Target, tyrosine-protein kinase HCK-like from *Saccoglossus kowalevskii*, possibly a single domain of it: GRLPVRWMAPESILDGVYTNKSDVWSCGIVLWEIETLGGVPYNAMSTQEVIESVQHGYRMPRPDKCHQDMFSAMELCWADNPERRPTFQKLTKILQVILDGDK
Binder, the starting nanobody (VHH): QVQLQESGGGLVQAGGSLRLSCAASGRGVRNFAMGWFRQAPGKEREFVAAIDGSGDETNYADSVKGRFTISRDNAKNTVYLQMNSLKPEDTAVYYCAAGFDPDTPDLFIYWGQGTQVTVSS

A model of the two together, with the target as the first chain:
């Protein structure tokens, strides 16, 4: 099978490093998929283009129907420096704030 | 999605007091942590104070502890910063902000346009 490059953090692609913070990156991609109702991450790009572009700071834009607060959560998950990404505990709190605001 | 408008800035003599207000509107505004940040000319924006959605948890920068008090009135969707014992080094543009957690300045994502506070000696 092929590596799931489109869901992988840059350090995982480049250095083979997998941590709780690289999992948080992947969670951000899953949030994006949810907000696009099953869209393919980086759909217009080849695998090689994704690898190159993400390493140099490219990030997917906000989906058309995605509220800014949910997109901000995705952007936090996609910080280039893994230490600046939220922990899963913090991400859970972020998502709870967003979901409670929708009521 | 959230809009923030500050008021209450102005000129005050050292030792004086001011109360800043921030009117907040938008979806889910009562659930957000609210905070105040400030930026002096030529300096980076710095955290001042924050309060969680319920008003139960507050956080203050060391430089303002004991002098500044943050509070919120969720019936009016308004956040306040009471600034006492003002010093010339408190001179800055003060920004209201909304975010996910009062303990984490990087998680503030909505910002007002700012209000000038000038403290003369």
């Amino acid at each position: 099978g092929r590596l799931p490059v489109r869901w992988m953090a840059p350090e995982s692609i480049l250095d083979g490093v997998y941590t709780n913070k690289s999992d948080v990156w992947s969670c951000g991609i899953v949030l994006w998929e949810i907000e696009t109702l099953g869209g393919v991450p980086y759909n217009a790009m080849s695998t090689q283009e994704v690898i190159e572009s993400v390493q140099h700071g490219y990030r997917m834009p906000r989906p058309d129907k995605c509220h800014q607060d949910m997109f901000s959560a995705m952007e936090l998950c996609w910080a280039d420096n893994p230490e600046r990404r939220p922990t899963f505990q913090k991400l859970t709190k972020i998502l709870q704030v967003i979901l409670d605001g929708d009521k | 999605q959230v809009q923030l408008q500050e008021s209450g800035g102005g000129l005050v003599q050292a030792g004086g007091s001011l109360r800043l207000s921030c009117a907040a509107s938008g979806r889910g505004v009562r659930n957000f942590a609210m905070g105040w940040f400030r930026q002096a000319p030529g300096k980076e924006r710095e955290f001042v104070a924050a309060i969680d959605g319920s008003g139960d948890e507050t956080n203050y920068a060391d430089s303002v502890k004991g002098r500044f008090t943050i509070s919120r009135d969720n019936a009016k969707n308004t956040v306040y910063l009471q600034m006492n014992s003002l010093k010339p080094e408190d001179t800055a543009v003060y920004y209201c902000a909304a975010g996910f957690d009062p303990d984490t300045p990087d998680l503030f994502i909505y910002w007002g346009q700012g209000t000038q506070v000038t403290v003369s000696s």

Residues are numbered sequentially along each chain as shown, not by an antibody scheme. Structures and outcomes alike are computed: each outcome sums up how a prediction model sees the interface, and none is a lab result.

The modelled site on the target is mostly helical. Its greasy part is formed by L76, I94, V97 and I98. Around it lie charged and polar residues: H67 and D69 on one side, R84, K90 and K93 on another, and D100 and D102 near the end of the chain.

The starting nanobody meets this surface with CDR1 and CDR3. In CDR1, R27 packs against H67 and forms a salt bridge with D102, N31 contacts D100, and F32 rests on V97. In CDR3, F100 and L107 cover the greasy patch, I109 sits against D69 and S72, and Y110 hydrogen-bonds to the backbone of D69. D101 pairs with K90 and K93, D106 pairs with R84, and T104 hydrogen-bonds to K90. Each trial below is compared with the incumbent, the best design so far.

## Trial 1: T104Y

The change is at T104 in CDR3, a small polar residue that hydrogen-bonds to the target's K90. Tyrosine keeps a hydroxyl but adds a large aromatic ring.

The T104Y change is predicted to hurt binding, and the incumbent stays. The model does not settle on a placement for Y104, so its contacts can't be read. A likely reason is size: the ring may need more room than threonine's place offers.

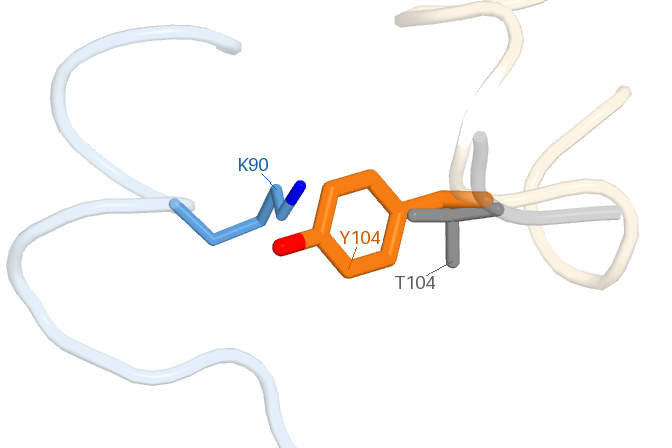
T104Y near the target's K90, with the old side chain gray, the new one orange and the target blue; the variant is laid onto the earlier design's pose. These views use one predicted model apiece and draw its polar contacts as dashes; some don't hold up in repeat predictions, and the text doesn't count them.

## Trial 2: D101S

D101, also in CDR3, is an acid between two target lysines. It packs against K90 and K93 and forms salt bridges with both. Serine is smaller and uncharged.

Variant D101S -> predicted affinity loss. The incumbent stays. S101 has no reliable position in the model, but serine cannot form a salt bridge with a lysine, and losing that charge probably accounts for the drop.

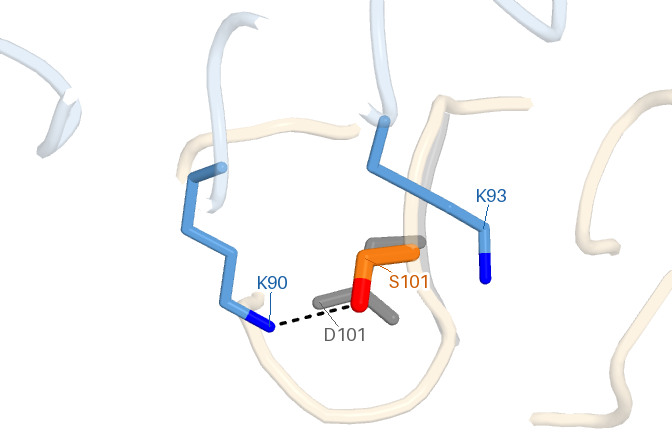
D101S beside the target's K90 and K93.

## Trial 3: R27W + F32L

Two CDR1 residues change together. R27 packs on the target's H67 and forms a salt bridge with D102, while F32 packs on V97. Tryptophan replaces the first and leucine the second.

If R27W + F32L is engineered into this binder, the target is expected to find it a looser partner. The incumbent stays. Neither new side chain is placed with confidence. The pair removes a positive charge facing an acid and an aromatic ring facing a valine; either loss could matter, and this trial can't separate them.

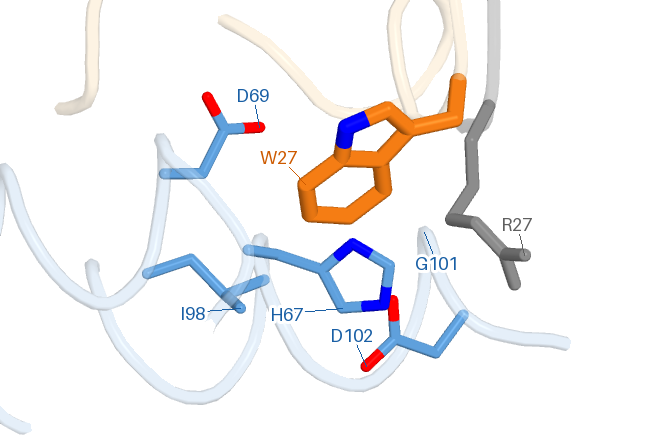
R27W, one of the two changes, with the target's H67, D69, I98, G101 and D102.

## Trial 4: L107I

L107 in CDR3 packs on L76, K90 and I94 of the target. Isoleucine has the same number of carbons, but branches closer to the backbone.

The L107I change is predicted to hurt binding, so the incumbent stays. The model gives no dependable view of I107. Since the two residues are about equally greasy, the difference may come down to side-chain shape.

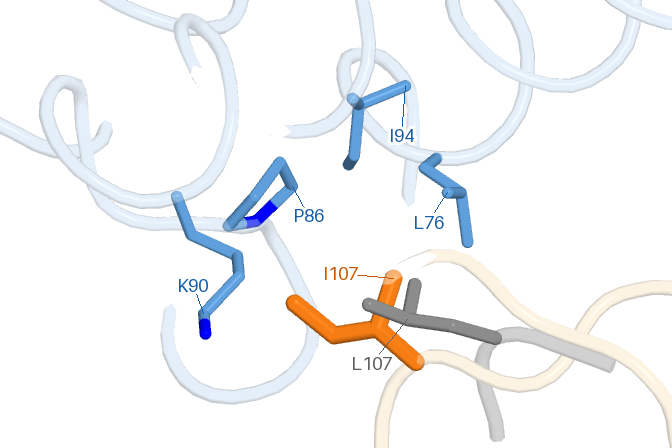
L107I with the target's L76, P86, K90 and I94.

## Trial 5: Y110E

Y110, near the end of CDR3, uses its side chain to hydrogen-bond to the backbone of the target's D69. Glutamate swaps the aromatic ring for a negative charge.

Variant Y110E -> predicted affinity loss. The incumbent stays. Where E110 ends up is unclear, but an acid placed near D69 would likely be repelled, and the ring is gone as well.

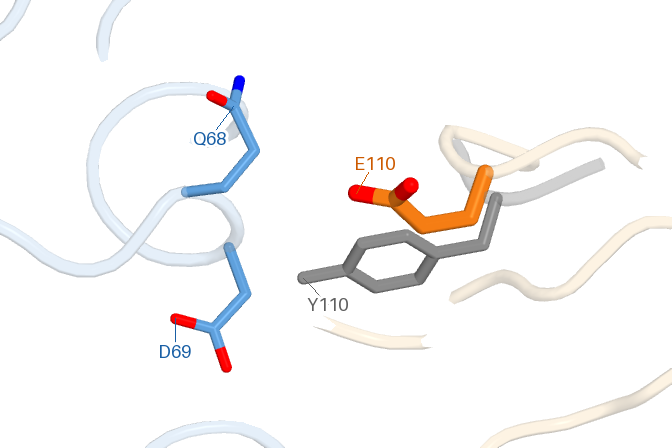
Y110E beside the target's Q68 and D69.

## Trial 6: F100Y

F100 in CDR3 has the broadest greasy contact in the design, packing on D69, L76, I94, V97 and I98 of the target. Tyrosine keeps the ring and adds one hydroxyl.

If F100Y is engineered into this binder, the target is predicted to find it a looser partner. The incumbent stays. Y100 is not confidently placed. A plausible reason is that the added polar group is poorly suited to such greasy surroundings.

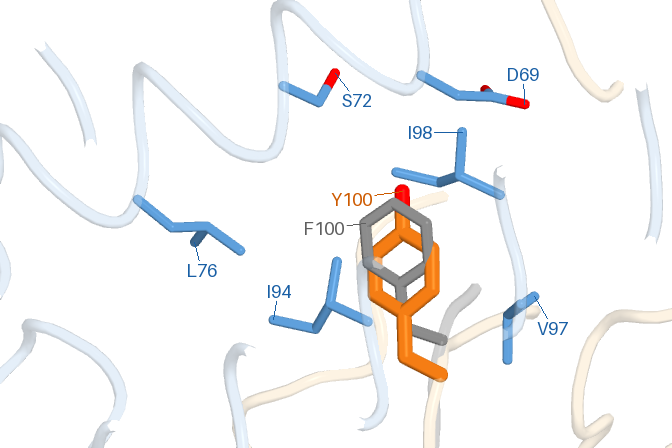
F100Y with the target's D69, S72, L76, I94, V97 and I98.

## Trial 7: N31Y

N31 in CDR1 packs on the target's D100, and its side chain hydrogen-bonds to that residue's backbone. Tyrosine is larger and aromatic.

The N31Y change is predicted to help binding, and the design carrying it becomes the incumbent. Y31 packs on D100 and G101. The hydrogen bond is no longer seen, and L107 loses its packing on K90. The larger ring probably makes up for this by covering more surface.

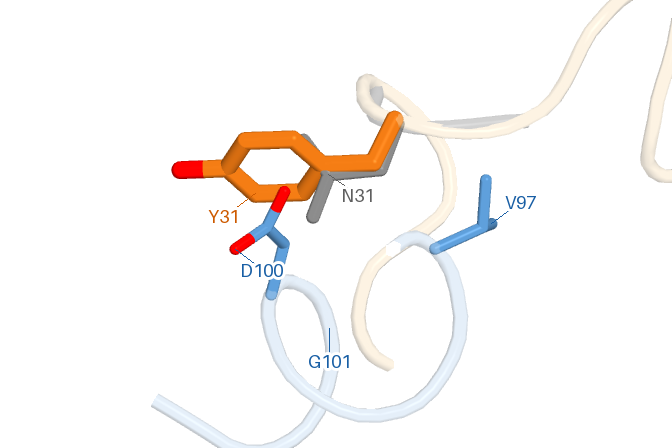
N31Y with the target's V97, D100 and G101.

## Trial 8: R27Q

R27 changes again, this time alone. It still packs on the target's H67 and pairs with D102. Glutamine is polar but carries no charge.

Variant R27Q -> predicted affinity parity. With no gain, the incumbent stays. Q27 makes only light contact with G101, D102 and K103. Nearby, Y110 trades its hydrogen bond to D69's backbone for one to D69's side chain. Glutamine's polarity may be enough to suit this charged, polar corner even without the salt bridge.

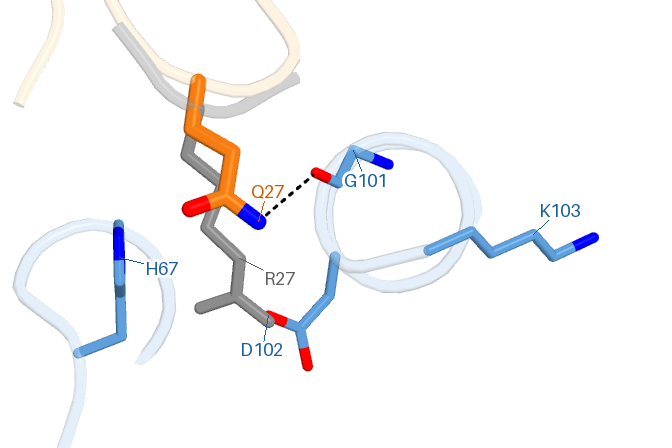
R27Q with the target's H67, G101, D102 and K103.

## Trial 9: L107F

In the incumbent, L107 packs on the target's L76 and I94. Phenylalanine puts a flat aromatic ring in its place.

If L107F is engineered into this binder, the target is predicted to find it a much tighter partner. The design becomes the incumbent. F107 packs on L76, P86, K90 and I94, and D101 gains packing on K90. There are costs: F32 loses V97, and T104 loses its hydrogen bond to K90. The ring's larger greasy surface is the likely source of the gain.

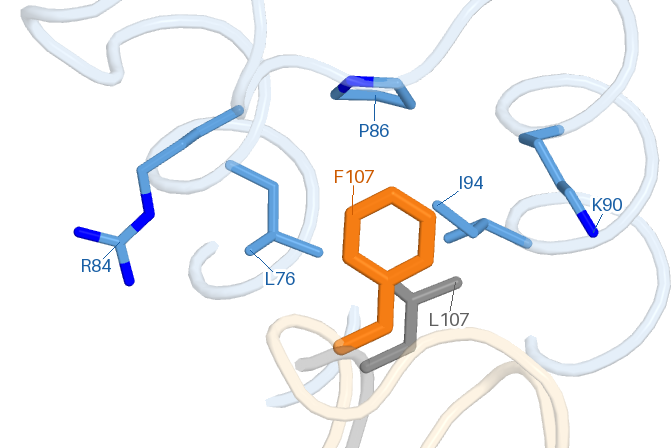
L107F with the target's L76, R84, P86, K90 and I94.

## Trial 10: D106Y

D106 in CDR3 forms a salt bridge with the target's R84. Tyrosine offers a ring but no charge.

The D106Y change is predicted to hurt binding badly, and the incumbent stays. Y106 still packs on R84, but the salt bridge is gone. Contact alone apparently does not replace the opposite charge.

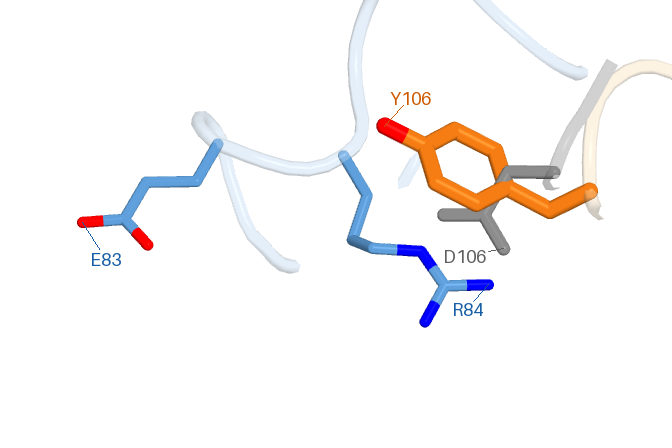
D106Y beside the target's E83 and R84.

## Trial 11: F107M

The change returns to position 107, where F107 packs on L76, P86, K90 and I94 of the target. Methionine is greasy too, but slim, flexible and not aromatic.

Variant F107M -> large predicted affinity loss. The incumbent stays. M107 keeps P86 and I94 but loses L76 and K90. T104 regains its hydrogen bond to K90, which is not enough to compensate. The missing aromatic ring is the likely reason.

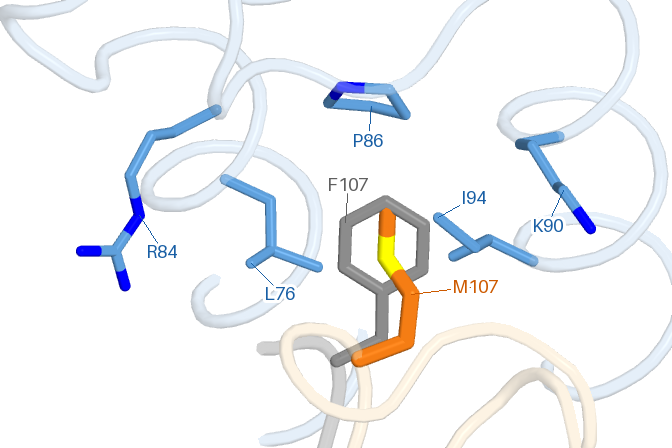
F107M with the target's L76, R84, P86, K90 and I94.

## Trial 12: F107W

The same F107, with the same four target contacts, now becomes tryptophan, which is aromatic and larger still.

If F107W is engineered into this binder, the target is expected to find it a much looser partner. The incumbent stays. W107 touches the same four residues, so its own contacts don't explain the result. Elsewhere, F100 loses V97 and D101 loses its packing on K90, which may mean that the bulkier side chain disturbs its neighbors.

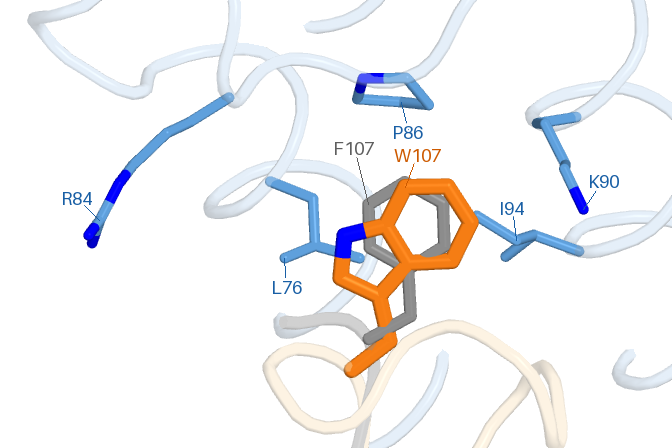
F107W with the target's L76, R84, P86, K90 and I94.

## Trial 13: F100R

F100 packs on S72, L76, I94, V97 and I98 of the target. Arginine is long and positively charged.

The F100R change is predicted to hurt binding badly, so the incumbent stays. The model cannot place R100 with any certainty. Burying a charge against a greasy patch is generally unfavorable, and that probably applies here.

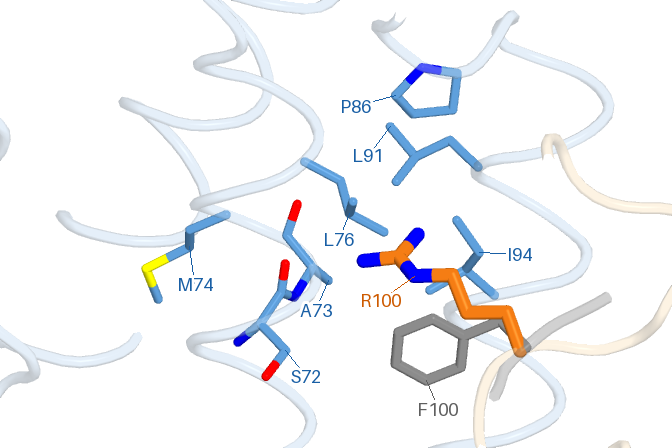
F100R, laid onto the earlier design's pose, with the target's S72, A73, M74, L76, P86, L91 and I94.

## Trial 14: I109V

I109 in CDR3 packs on the target's S72. Valine is also greasy and branched, but one carbon shorter.

Variant I109V -> predicted affinity gain. The design becomes the incumbent. V109 packs on S72 and also reaches L76, while R27 loses a salt bridge with D69. The smaller side chain may simply fit better here.

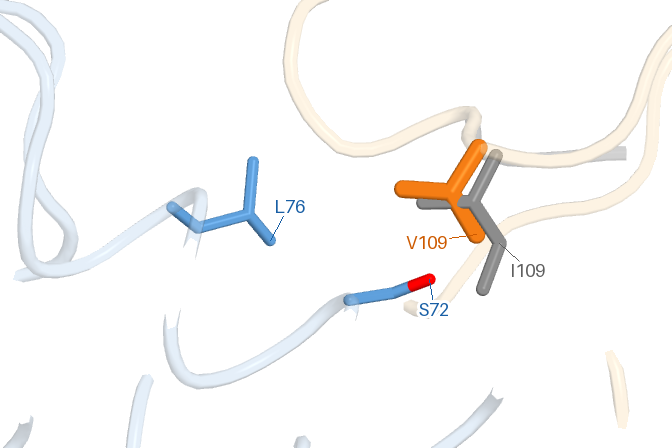
I109V with the target's S72 and L76.

## Trial 15: M34L + G53S

Two changes come together: M34 in CDR1 becomes leucine, and G53 in CDR2 becomes serine. Neither old residue has a steady contact with the target.

If M34L + G53S is engineered into this binder, the target is predicted to find it a tighter partner. The design becomes the incumbent. L34 and S53 don't touch the target steadily either, so the contacts don't explain the gain, and it can't be assigned to one change or the other.

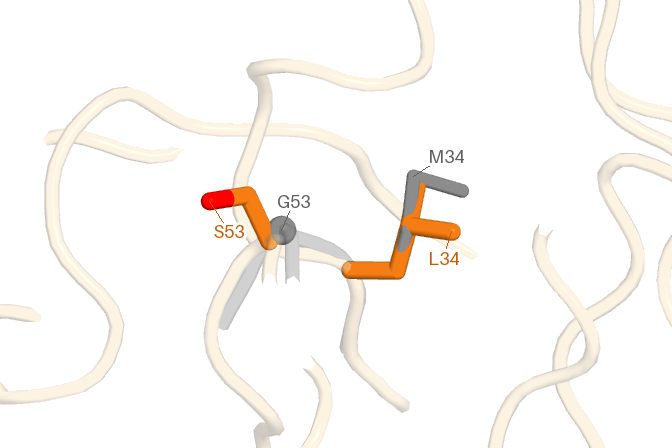
M34L + G53S in the binder, with no target residue close enough to be drawn.

## Trial 16: R27M

R27 now hydrogen-bonds to the target's H67, packs on it, and keeps its salt bridge with D102. Methionine is similar in length but is neither charged nor polar enough to replace those bonds.

The R27M change is predicted to hurt binding, and the incumbent stays. M27 only grazes G101 and D102. Glutamine held even here in an earlier incumbent, so the lost polarity, more than the lost charge, may be what counts.

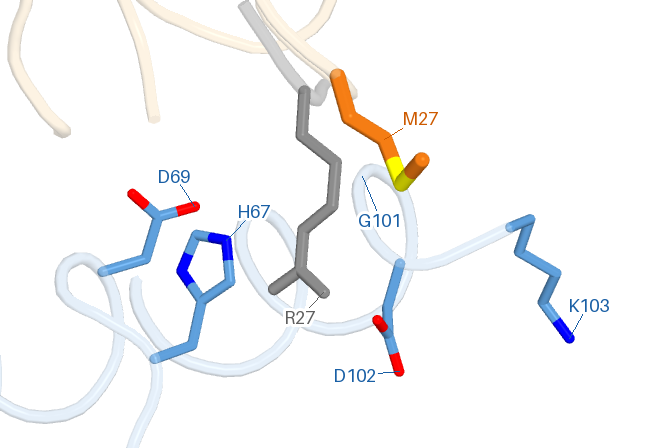
R27M with the target's H67, D69, G101, D102 and K103.

## Trial 17: D101Y

D101 packs on the target's K90 and forms a salt bridge with it. Tyrosine brings a ring and a hydroxyl in place of the charge.

Variant D101Y -> predicted affinity loss. The incumbent stays. Y101 is well occupied: it packs on K90 and K93 and hydrogen-bonds to K90's backbone, and T104 regains its own bond to K90. But F32 loses D69, F100 loses S72, and the salt bridge disappears. As with serine here, the missing negative charge is the likely reason.

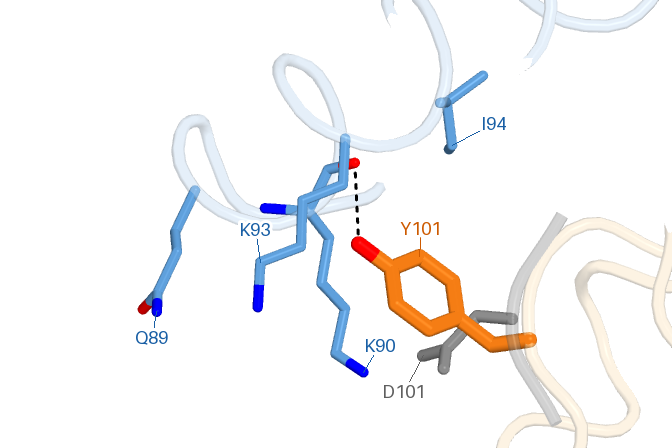
D101Y with the target's Q89, K90, K93 and I94.

## Trial 18: Y110K

Y110 packs on Q68 and D69 of the target and hydrogen-bonds to D69 through both that residue's backbone and its side chain. Lysine brings a positive charge toward the acid.

If Y110K is engineered into this binder, the target is predicted to find it a much looser partner. The incumbent stays. K110 does form a salt bridge with D69, but the packing is lost. Q1 also lets go of Q68, and R27 of H67. One charge pair seems a poor substitute for the tyrosine's ring and hydrogen bonds.

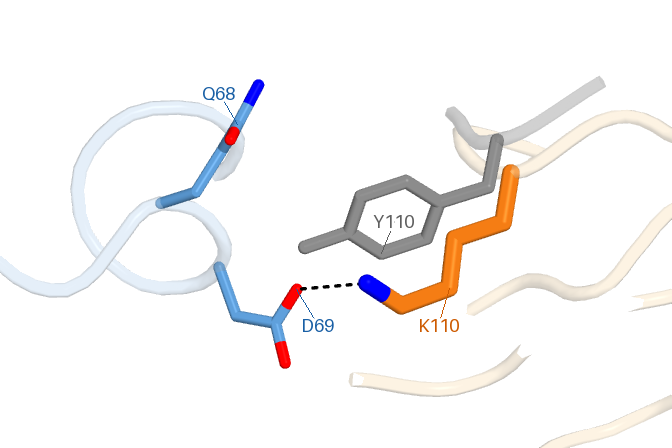
Y110K beside the target's Q68 and D69.

## The best design

The incumbent from trial 15 is the best overall. It carries N31Y, L107F, I109V and M34L + G53S, and is predicted to bind far better than the start.

Best design: QVQLQESGGGLVQAGGSLRLSCAASGRGVRYFALGWFRQAPGKEREFVAAIDSSGDETNYADSVKGRFTISRDNAKNTVYLQMNSLKPEDTAVYYCAAGFDPDTPDFFVYWGQGTQVTVSS

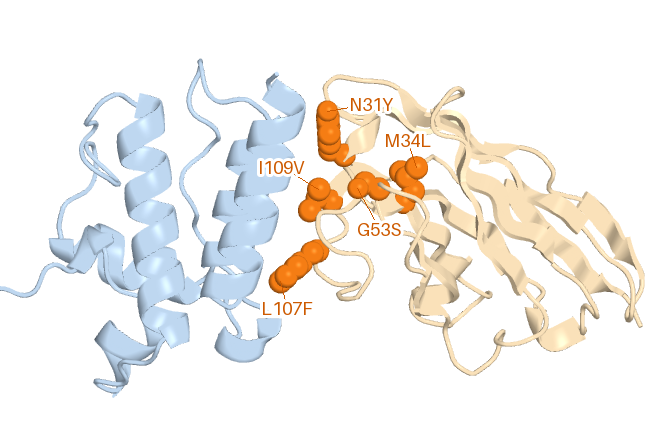
The whole complex, target pale blue and binder pale orange, with the side chains that differ from the start as orange spheres.

## What this target wants from a binder

The predictions favor a CDR3 with greasy, aromatic residues at its center and acids facing the target's basic residues. Position 100 wants phenylalanine over L76, I94, V97 and I98; both a hydroxyl and a positive charge cost affinity there. Position 107 also wants phenylalanine, with leucine, isoleucine, methionine and tryptophan all predicted to be weaker. Position 109 favors valine over isoleucine.

Aspartate suits positions 101 and 106, opposite K90 and R84. Tyrosine at either keeps contact but loses the salt bridge, and serine at 101 does no better. Position 110 wants tyrosine against Q68 and D69, since neither an acid nor a lysine replaces it. At 104, threonine is preferred to tyrosine.

In CDR1, position 31 favors tyrosine over D100 and G101. Position 27 wants a polar side chain: arginine and glutamine come out level, while methionine is worse. Tryptophan there was tried only together with F32L, so neither change can be judged alone. M34L + G53S helps as a pair, for reasons the contacts don't show.

The main things to avoid are polar or charged groups in the greasy center, loss of the acids facing K90 and R84, and the assumption that more contact, or a bigger ring, always means tighter predicted binding.